Designing a nanobody against an Escherichia coli fimbrial protein

An aspartate stands out at this site on an Escherichia coli fimbrial protein, a negative charge in a loop flanked by nonpolar side chains. The binder is a nanobody of 117 residues. All structures and binding effects here are computed estimates, which only experiments could confirm.

Target sequence: MKKVYVFFILLLCSHACTADIPTEISKDLTVRVNILEPPCILKSITSDVSFGEFSMVDVISGKVVKDVTLGFQNCYTTNNINITFSGQDLSSKDNGLIVKNQDGSPSGILIKLLYSKDGSEIDLSKGYNIEAKKSVITNVMKAKVLPIYDNLVNYRSGDFKSSLGLTIQYN

Starting nanobody: QVQLQESGGGLVQAGGSLRLSCKASGITSRIQYRTWYRQAPGKERELVALIFKSGQIDTVDSVKGRFTISRDNVQNTVYLEMNNLKPEDTAVYYCNARITRLVDSYWGQGTQVTVSS

Co-folded model of the target and the binder:
């Protein structure tokens, strides 16, 4: 009885010691979560600029001008928005769009982009910079129609279309 | 640079005549359009007549048959001959010169024309 009890106590102590020692392993998992701010995006653009009907006298008078408005959102962490220009009708020599007649012949019409602040030309070869660091940005350029020909006889009435590609980079 | 100087304005009775002059100086060989504008009190400036480098002219309907634009290339001067003047023709008259493809143009100082009834 006493020898069996001593062996039973040793067995219970061995089992009790095993039962009192944690058999589970608890490990802390470090979770790294970066909540991204919404990106600075183009919300709106004047994608179709219509000058309506105009005469070459209106062009010569400098009256044929329209706004091109760009709207951006979520631009708090963006320092600058850079716009570069491209297109088949883009002339680096003339710093503008050379517009064609419907048959593809030269129209004598040139479209330039201007800074809204002072009416100076935007250099389309260097691009256009918008200072950001705001939640909402509304930026306005002006598109102005200019004459190339030095007479009226070379101009033809009709519908004109041109296109300009914008590449927008957020920095 | 192009500089423009207007002259020939003044006071005239209705039915009378005036001749305005606009002398250009500086780099005048690049000018493609010479233009007369007018601005009446409280009105926007309006185009009156233009002459192209080619010699082609145009005049607005309100003054057609009464006003004639002309030029003297030796003097670098553009004229506006105004006949049968009416009180409605009372304005400051400006000359303008334009080089095609350029956004900006050149302006004279203006000359007052006053037509009394």
């Amino acid at each position: 009885m006493k020898k069996v009890y001593v062996f039973f106590i040793l067995l219970l102590c061995s089992h009790a010691c095993t039962a009192d020692i944690p058999t589970e392993i608890s490990k802390d998992l470090t979770v790294r979560v970066n909540i991204l701010e919404p990106p600075c995006i183009l919300k709106s653009i004047t994608s179709d600029v219509s000058f309506g009907e105009f005469s070459m006298v209106d062009v010569i008078s400098g009256k044929v001008v329209k706004d091109v408005t760009l709207g951006f959102q979520n631009c708090y962490t963006t320092n600058n928005i850079n716009i570069t220009f491209s297109g088949q009708d883009l002339s680096s020599k003339d710093n503008g769009l050379i517009v064609k007649n419907q048959d593809g012949s030269p129209s004598g019409i040139l479209i330039k982009l201007l800074y809204s602040k002072d009416g100076s030309e935007i250099d389309l070869s260097k691009g256009y910079n918008i200072e950001a660091k705001k939640s909402v940005i509304t930026n306005v350029m002006k598109a102005k129609v200019l004459p190339i020909y030095d007479n009226l006889v070379n101009y033809r009435s009709g519908d004109f279309k041109s296109s300009l590609g914008l590449t927008i980079q957020y920095n | 640079q192009v500089q423009l100087q207007e002259s020939g304005g003044g006071l005239v009775q209705a039915g009378g005549s005036l001749r305005l002059s606009c002398k250009a100086s500086g780099i005048t060989s690049r000018i493609q359009y010479r233009t007369w504008y007018r601005q009446a009190p409280g009105k926007e400036r309006e185009l009156v007549a233009l002459i192209f480098k080619s010699g082609q002219i145009d005049t607005v309907d309100s003054v057609k048959g009464r006003f004639t634009i002309s030029r003297d290339n030796v003097q670098n001067t553009v004229y506006l001959e105004m006949n049968n003047l009416k009180p409605e023709d009372t304005a400051v008259y400006y000359c303008n010169a334009r080089i095609t493809r350029l956004v900006d143009s050149y302006w004279g100082q203006g000359t007052q024309v006053t037509v009394s009834s």

Numbering runs sequentially along each chain and follows no antibody scheme. The aspartate is target Asp150, within the stretch from Pro147 to Leu152 that the nanobody's three CDR loops meet. The site also includes a helix bearing Val57, Ile60 and Ser61. Each variant is made from the incumbent, the best design so far, and compared with it.

1. What does S54Y+R101V+V103L do to the starting design? Result: The variant ranks far worse, with no reliable pose. In CDR3, Arg101 had formed a salt bridge with target Asp94, which valine cannot do, and Val103 had rested on target Leu114 and Glu121. Ser54 in CDR2 had only grazed the target. Blame cannot be assigned to any one mutation.

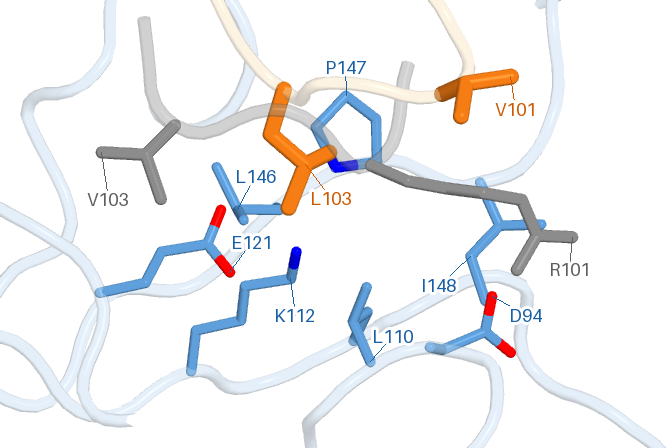
R101V and V103L are overlaid on the earlier pose near target Asp94, Lys112 and Glu121, with old side chains gray, new ones orange and target residues blue. Only one of the repeated predictions is pictured each time, with dashes for its possible hydrogen bonds; the text goes by what most predictions agree on, which may be fewer bonds.

2. How does Y33W+K53R+L102F fare, with a mutation in each CDR? Result: It is predicted to be highly deleterious, and no placement is trustworthy. Tyr33 had lain against target Ile60, Pro147 and Asp150, while Lys53 and Leu102 were marginal contacts. Tryptophan may crowd that space, but its effect is not isolated.

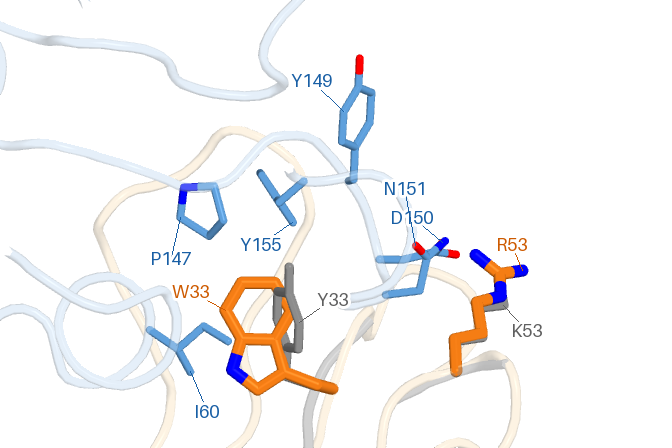
Y33W and K53R are overlaid on the earlier pose near target Ile60, Pro147 and Asp150.

3. What follows from L50R in CDR2? Result: It is computed to be strongly unfavorable, leaving the pose uncertain. Leu50 had just reached target Val57 and Ile60. These nonpolar neighbors probably offer nothing to compensate a buried charge.

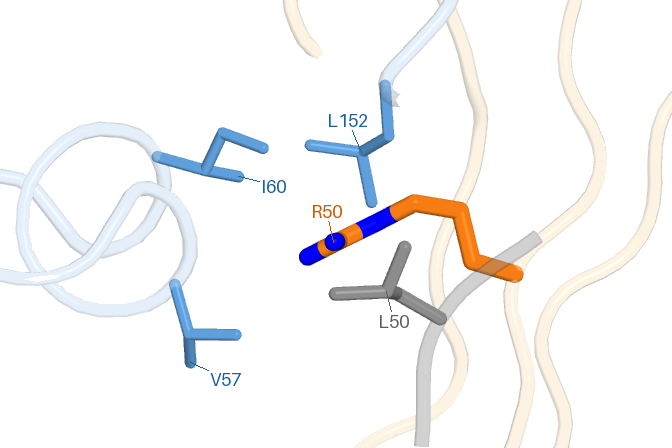
L50R is shown with target Val57, Ile60 and Leu152.

4. What is the effect of R101P in CDR3? Result: The variant ranks much worse and has no dependable pose. Besides pairing with target Asp94, Arg101 had leaned on Leu110 and Ile148, and its backbone had hydrogen-bonded to Lys112 and Pro147. Proline lacks both the charge and a backbone NH, and may also distort the loop.

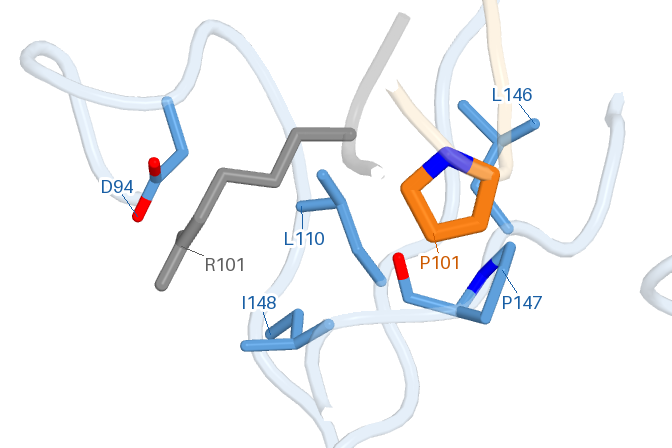
R101P is overlaid on the earlier pose near target Asp94, Leu110 and Pro147.

5. And R101W, at the same position? Result: This too is predicted to be very harmful, with no convincing pose. Tryptophan keeps the backbone NH but cannot form the salt bridge to target Asp94, and its rigid rings may fit poorly where a flexible chain lay.

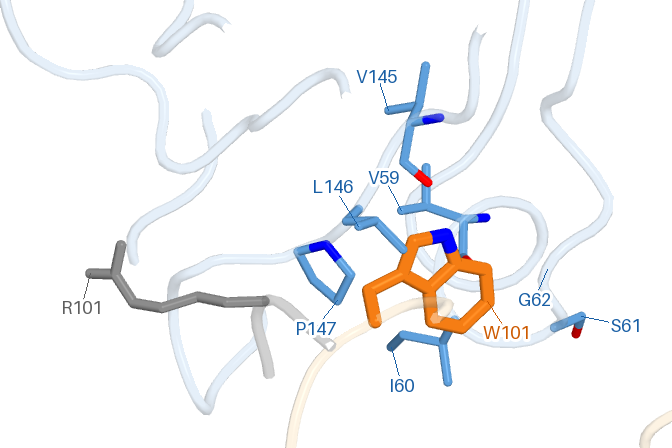
R101W is overlaid on the earlier pose near target Ile60, Leu146 and Pro147.

6. How does Y33H in CDR1 compare? Result: The modelled interaction gets stronger, and this variant becomes the incumbent. His33 keeps tyrosine's contacts with target Ile60 and Asp150, but gives up Pro147 and a hydrogen bond to the Tyr149 backbone. A smaller ring may fit more easily, though the contacts alone do not explain the gain.

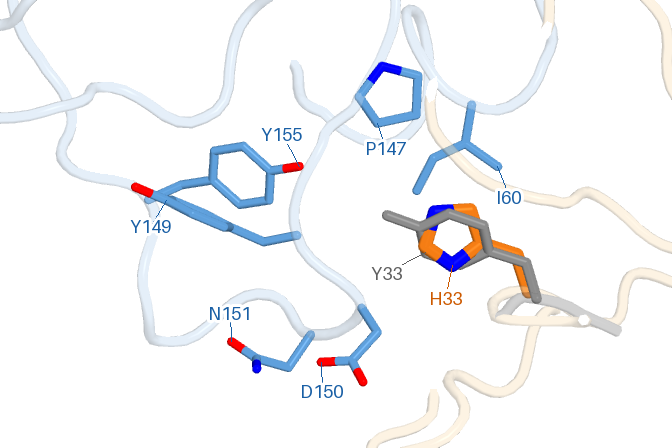
Y33H is shown with target Ile60, Pro147, Tyr149 and Asp150.

7. What does T100R in CDR3 do alongside His33? Result: It ranks far worse, and the pose becomes unreliable. In the starting design, Thr100 sat against target Pro147 and Ile148 and hydrogen-bonded to the Ile148 backbone. In this setting, a long arginine may be unable to replace that close fit.

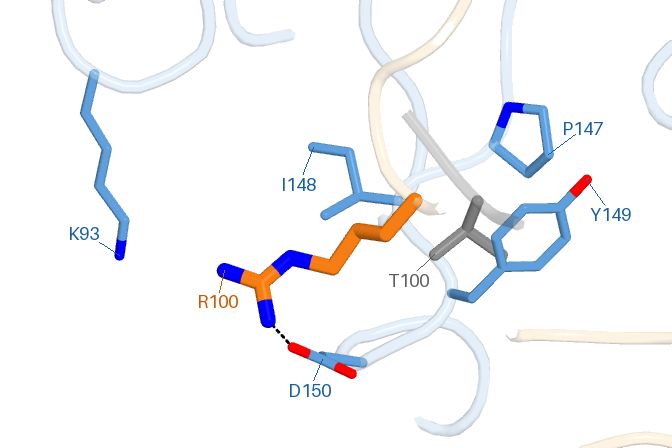
T100R is shown with target Pro147, Ile148 and Asp150.

8. What happens with L50F in CDR2? Result: The mutation is predicted to be beneficial and is carried forward. Leu50 had no lasting contact in the incumbent, whereas Phe50 reaches target Ile60 and Leu152, plausibly filling a nonpolar gap that arginine did not suit. Elsewhere, the nanobody's Gln32 gains hydrogen bonds to the target backbone at Pro147, Ile148 and Tyr149. Meanwhile Thr100 loses its hold on target Ile148, and Arg98 its bond to the Ile60 backbone.

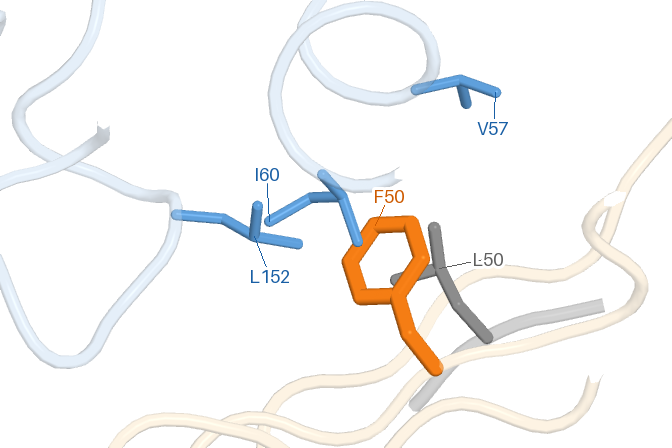
L50F is shown with target Val57, Ile60 and Leu152.

9. Where does V103Y in CDR3 lead? Result: The modelled interaction gets much weaker. Val103 had nestled against target Leu114 and Glu121. Tyr103 touches Lys112 and hydrogen-bonds to Glu121, but leaves Leu114. The pose shifts and the nanobody's Gln32 loses its bonds to the target backbone, suggesting that the larger ring displaces the binder.

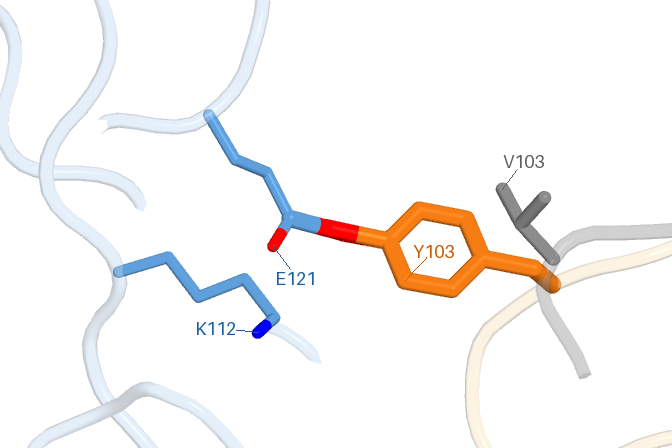
V103Y is shown near target Lys112 and Glu121, with the old binder laid onto the new pose.

10. What comes of F52Y, which adds a hydroxyl in CDR2? Result: It is computed to be unfavorable. Both rings contact target Ile60, Asp150, Asn151 and Leu152, so no lost contact accounts for this. The hydroxyl may be partly buried without finding a partner.

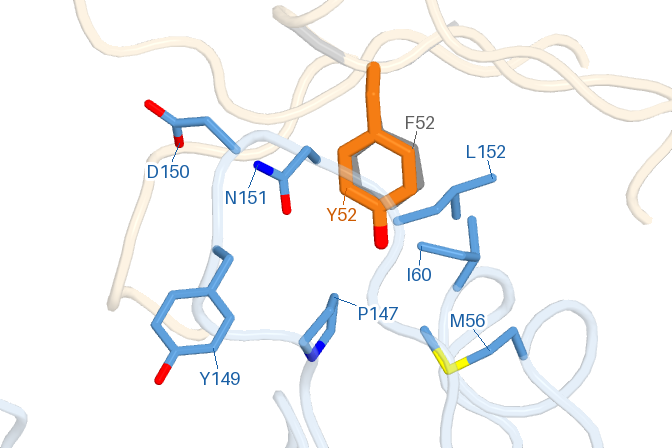
F52Y is shown with target Ile60, Asp150, Asn151 and Leu152.

11. How does the interface respond to Q32K in CDR1? Result: The variant ranks far worse. Lys32 still touches target Asp150, but forms no salt bridge and loses the hydrogen bonds to the backbone from Pro147 to Tyr149. Glutamine's amide can both donate and accept such bonds, whereas lysine only donates. The nanobody's His33 also slips from target Ile60 to Pro147, and Thr100 regains Ile148.

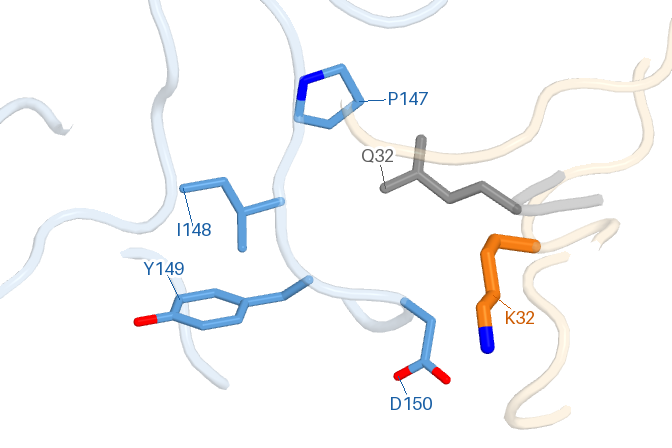
Q32K is shown with target Pro147, Ile148, Tyr149 and Asp150.

12. What about R101E, a charge reversal in CDR3? Result: It is predicted to be deleterious. Arg101 had paired with target Asp94 despite the nearby positive Lys93. Glu101 keeps the backbone hydrogen bond to target Lys112 but sets a like charge beside Asp94, probably turning attraction into repulsion. The pose survives, so losing the salt bridge may not fully explain the proline and tryptophan results.

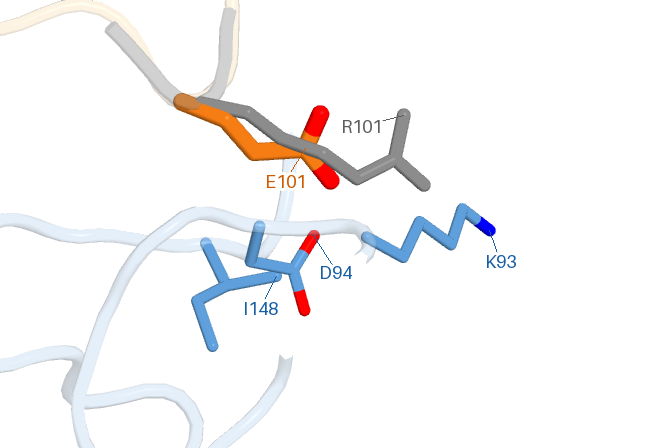
R101E is shown with target Lys93, Asp94 and Ile148.

13. How does K53R+R101H+V103E rank? Result: It ranks much worse, without a credible pose. Lys53 in CDR2 had touched target Asp150. In CDR3, histidine is shorter than Arg101 and mostly neutral, a poor partner for target Asp94, while Glu103 would bring negative charge toward target Glu121. Either could contribute, but the effects cannot be separated.

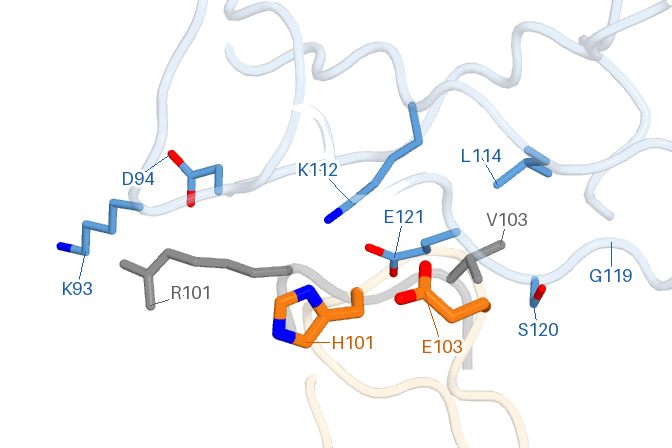
R101H and V103E are overlaid on the earlier pose near target Asp94, Leu114 and Glu121.

14. What does F52H+K53Y+V103M bring? Result: The combination is computed to be highly unfavorable, and no pose is secure. It makes the ring beside target Ile60 and Leu152 more polar, removes a positive charge near Asp150 and lengthens the side chain facing Leu114. Which change matters most is unresolved.

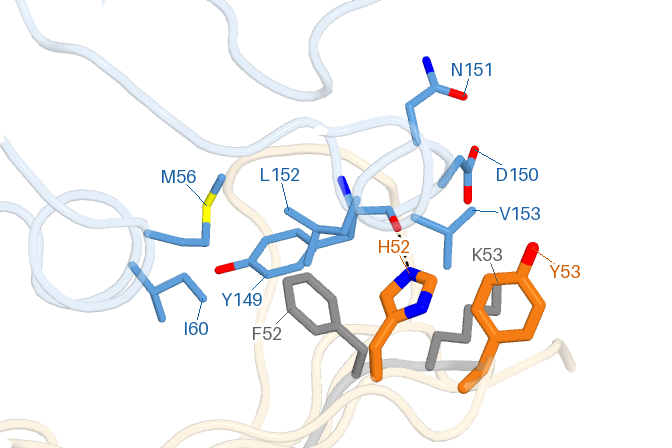
F52H and K53Y are shown with target Ile60, Asp150 and Leu152.

15. How does H33M+T35L+S54Q turn out? Result: The modelled interaction gets far weaker. In CDR1, Met33 keeps target Ile60 and adds Tyr149, while Leu35, like threonine, only brushes Ile60. In CDR2, Ser54 had hydrogen-bonded to the target's Asp150 backbone and touched Asn151, but Gln54 meets Val153 instead. The pose moves and the nanobody's Gln32 loses its backbone partners, so the mutations together seem to trade directed bonds for looser contact.

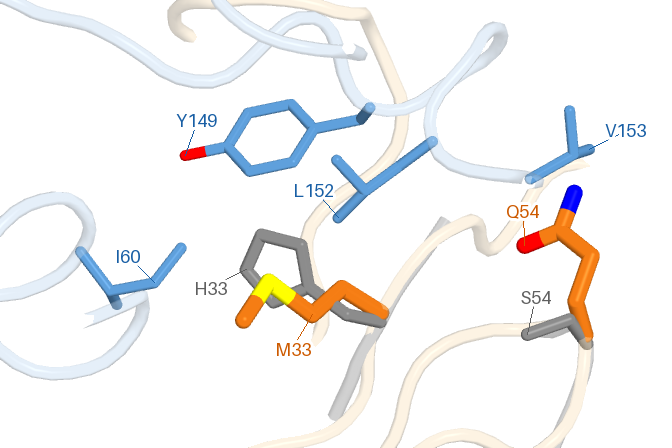
S54Q and H33M are shown near target Ile60, Tyr149 and Val153, with the old binder laid onto the new pose.

16. What does R98L change in CDR3? Result: It is predicted to be harmful. Arg98 had only skimmed target Leu146, and Leu98 makes no consistent contact. So small a change at the interface leaves the result unexplained, although arginine might support the loop's shape.

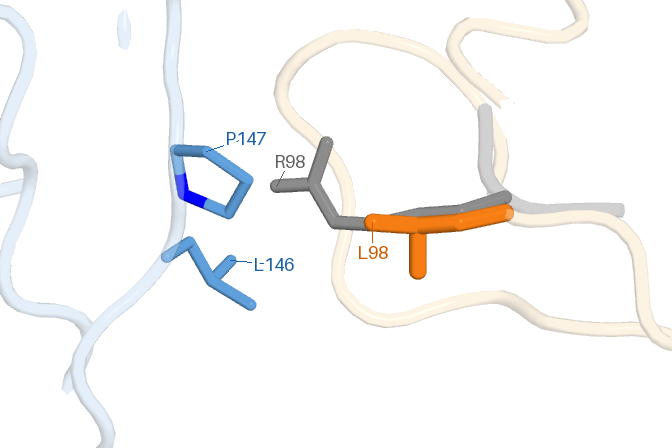
R98L is shown with target Leu146 and Pro147.

17. How does Q32L in CDR1 perform? Result: The variant ranks worse. Leu32 lies along the target from Pro147 to Asp150 but cannot make glutamine's hydrogen bonds. Nonpolar contact may offset part of that loss, which would fit a milder penalty than lysine's.

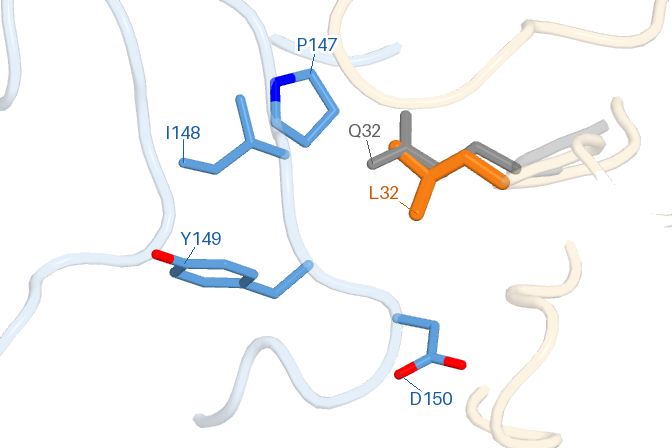
Q32L is shown with target Pro147, Ile148, Tyr149 and Asp150.

18. What is the effect of K53R+Q56S+T100R, across CDR2 and CDR3? Result: The combination is predicted to be helpful and becomes the incumbent. Arg53 touches target Asp150 less than lysine did. Ser56 keeps glutamine's contact and backbone bond with target Leu152 and adds a hydrogen bond to Asn151. Arg100 forms a salt bridge with target Asp150, which threonine had scarcely reached. No single mutation can take the credit. T100R alone ranked far worse before Phe50 loosened Thr100's hold on target Ile148, so its effect probably depends on context.

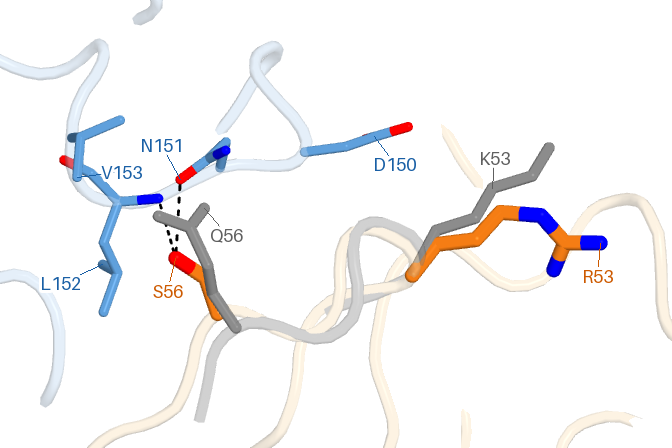
Q56S and K53R are shown with target Asp150, Asn151 and Leu152.

The best design overall carries Y33H+L50F+K53R+Q56S+T100R. It ranks far better than the start, and its interface is predicted with confidence.

Final nanobody: QVQLQESGGGLVQAGGSLRLSCKASGITSRIQHRTWYRQAPGKERELVAFIFRSGSIDTVDSVKGRFTISRDNVQNTVYLEMNNLKPEDTAVYYCNARIRRLVDSYWGQGTQVTVSS

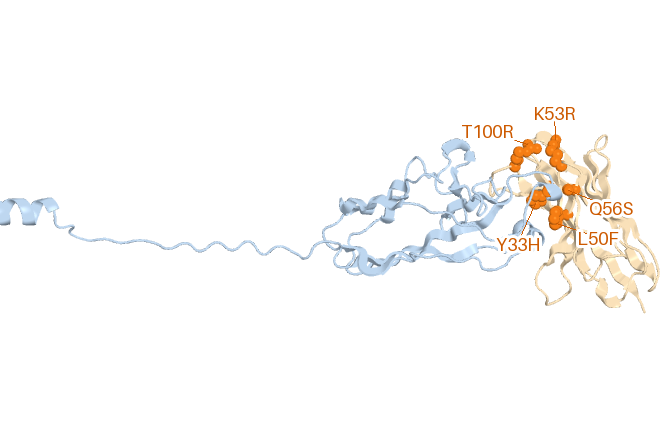
The whole final complex is shown with the target pale blue, the binder pale orange and side chains that differ from the start as orange spheres.

What does this target want from a binder? The predictions favor covering its Val57, Ile60 and Leu152 with nonpolar side chains, notably the nanobody's Phe50 and Phe52, supported by framework Leu47 and Tyr37, with histidine preferred to tyrosine at 33. They favor hydrogen bonding along the target from Pro147 to Leu152, supplied by Gln32 and the small Ser54 and Ser56. The nanobody's Arg101 pairs with target Asp94, and Arg100 with Asp150, though the latter is favored only in the final combination. Compact Val103 suits target Leu114 and Glu121, and Arg98 is worth keeping despite its sparse contacts.

The predictions disfavor arginine at binder position 50, a hydroxyl on the ring at 52, tyrosine at 103, and every tested replacement of Gln32 or Arg101. Above all, they warn against changes that cost Gln32 its hydrogen bonds to the target's backbone.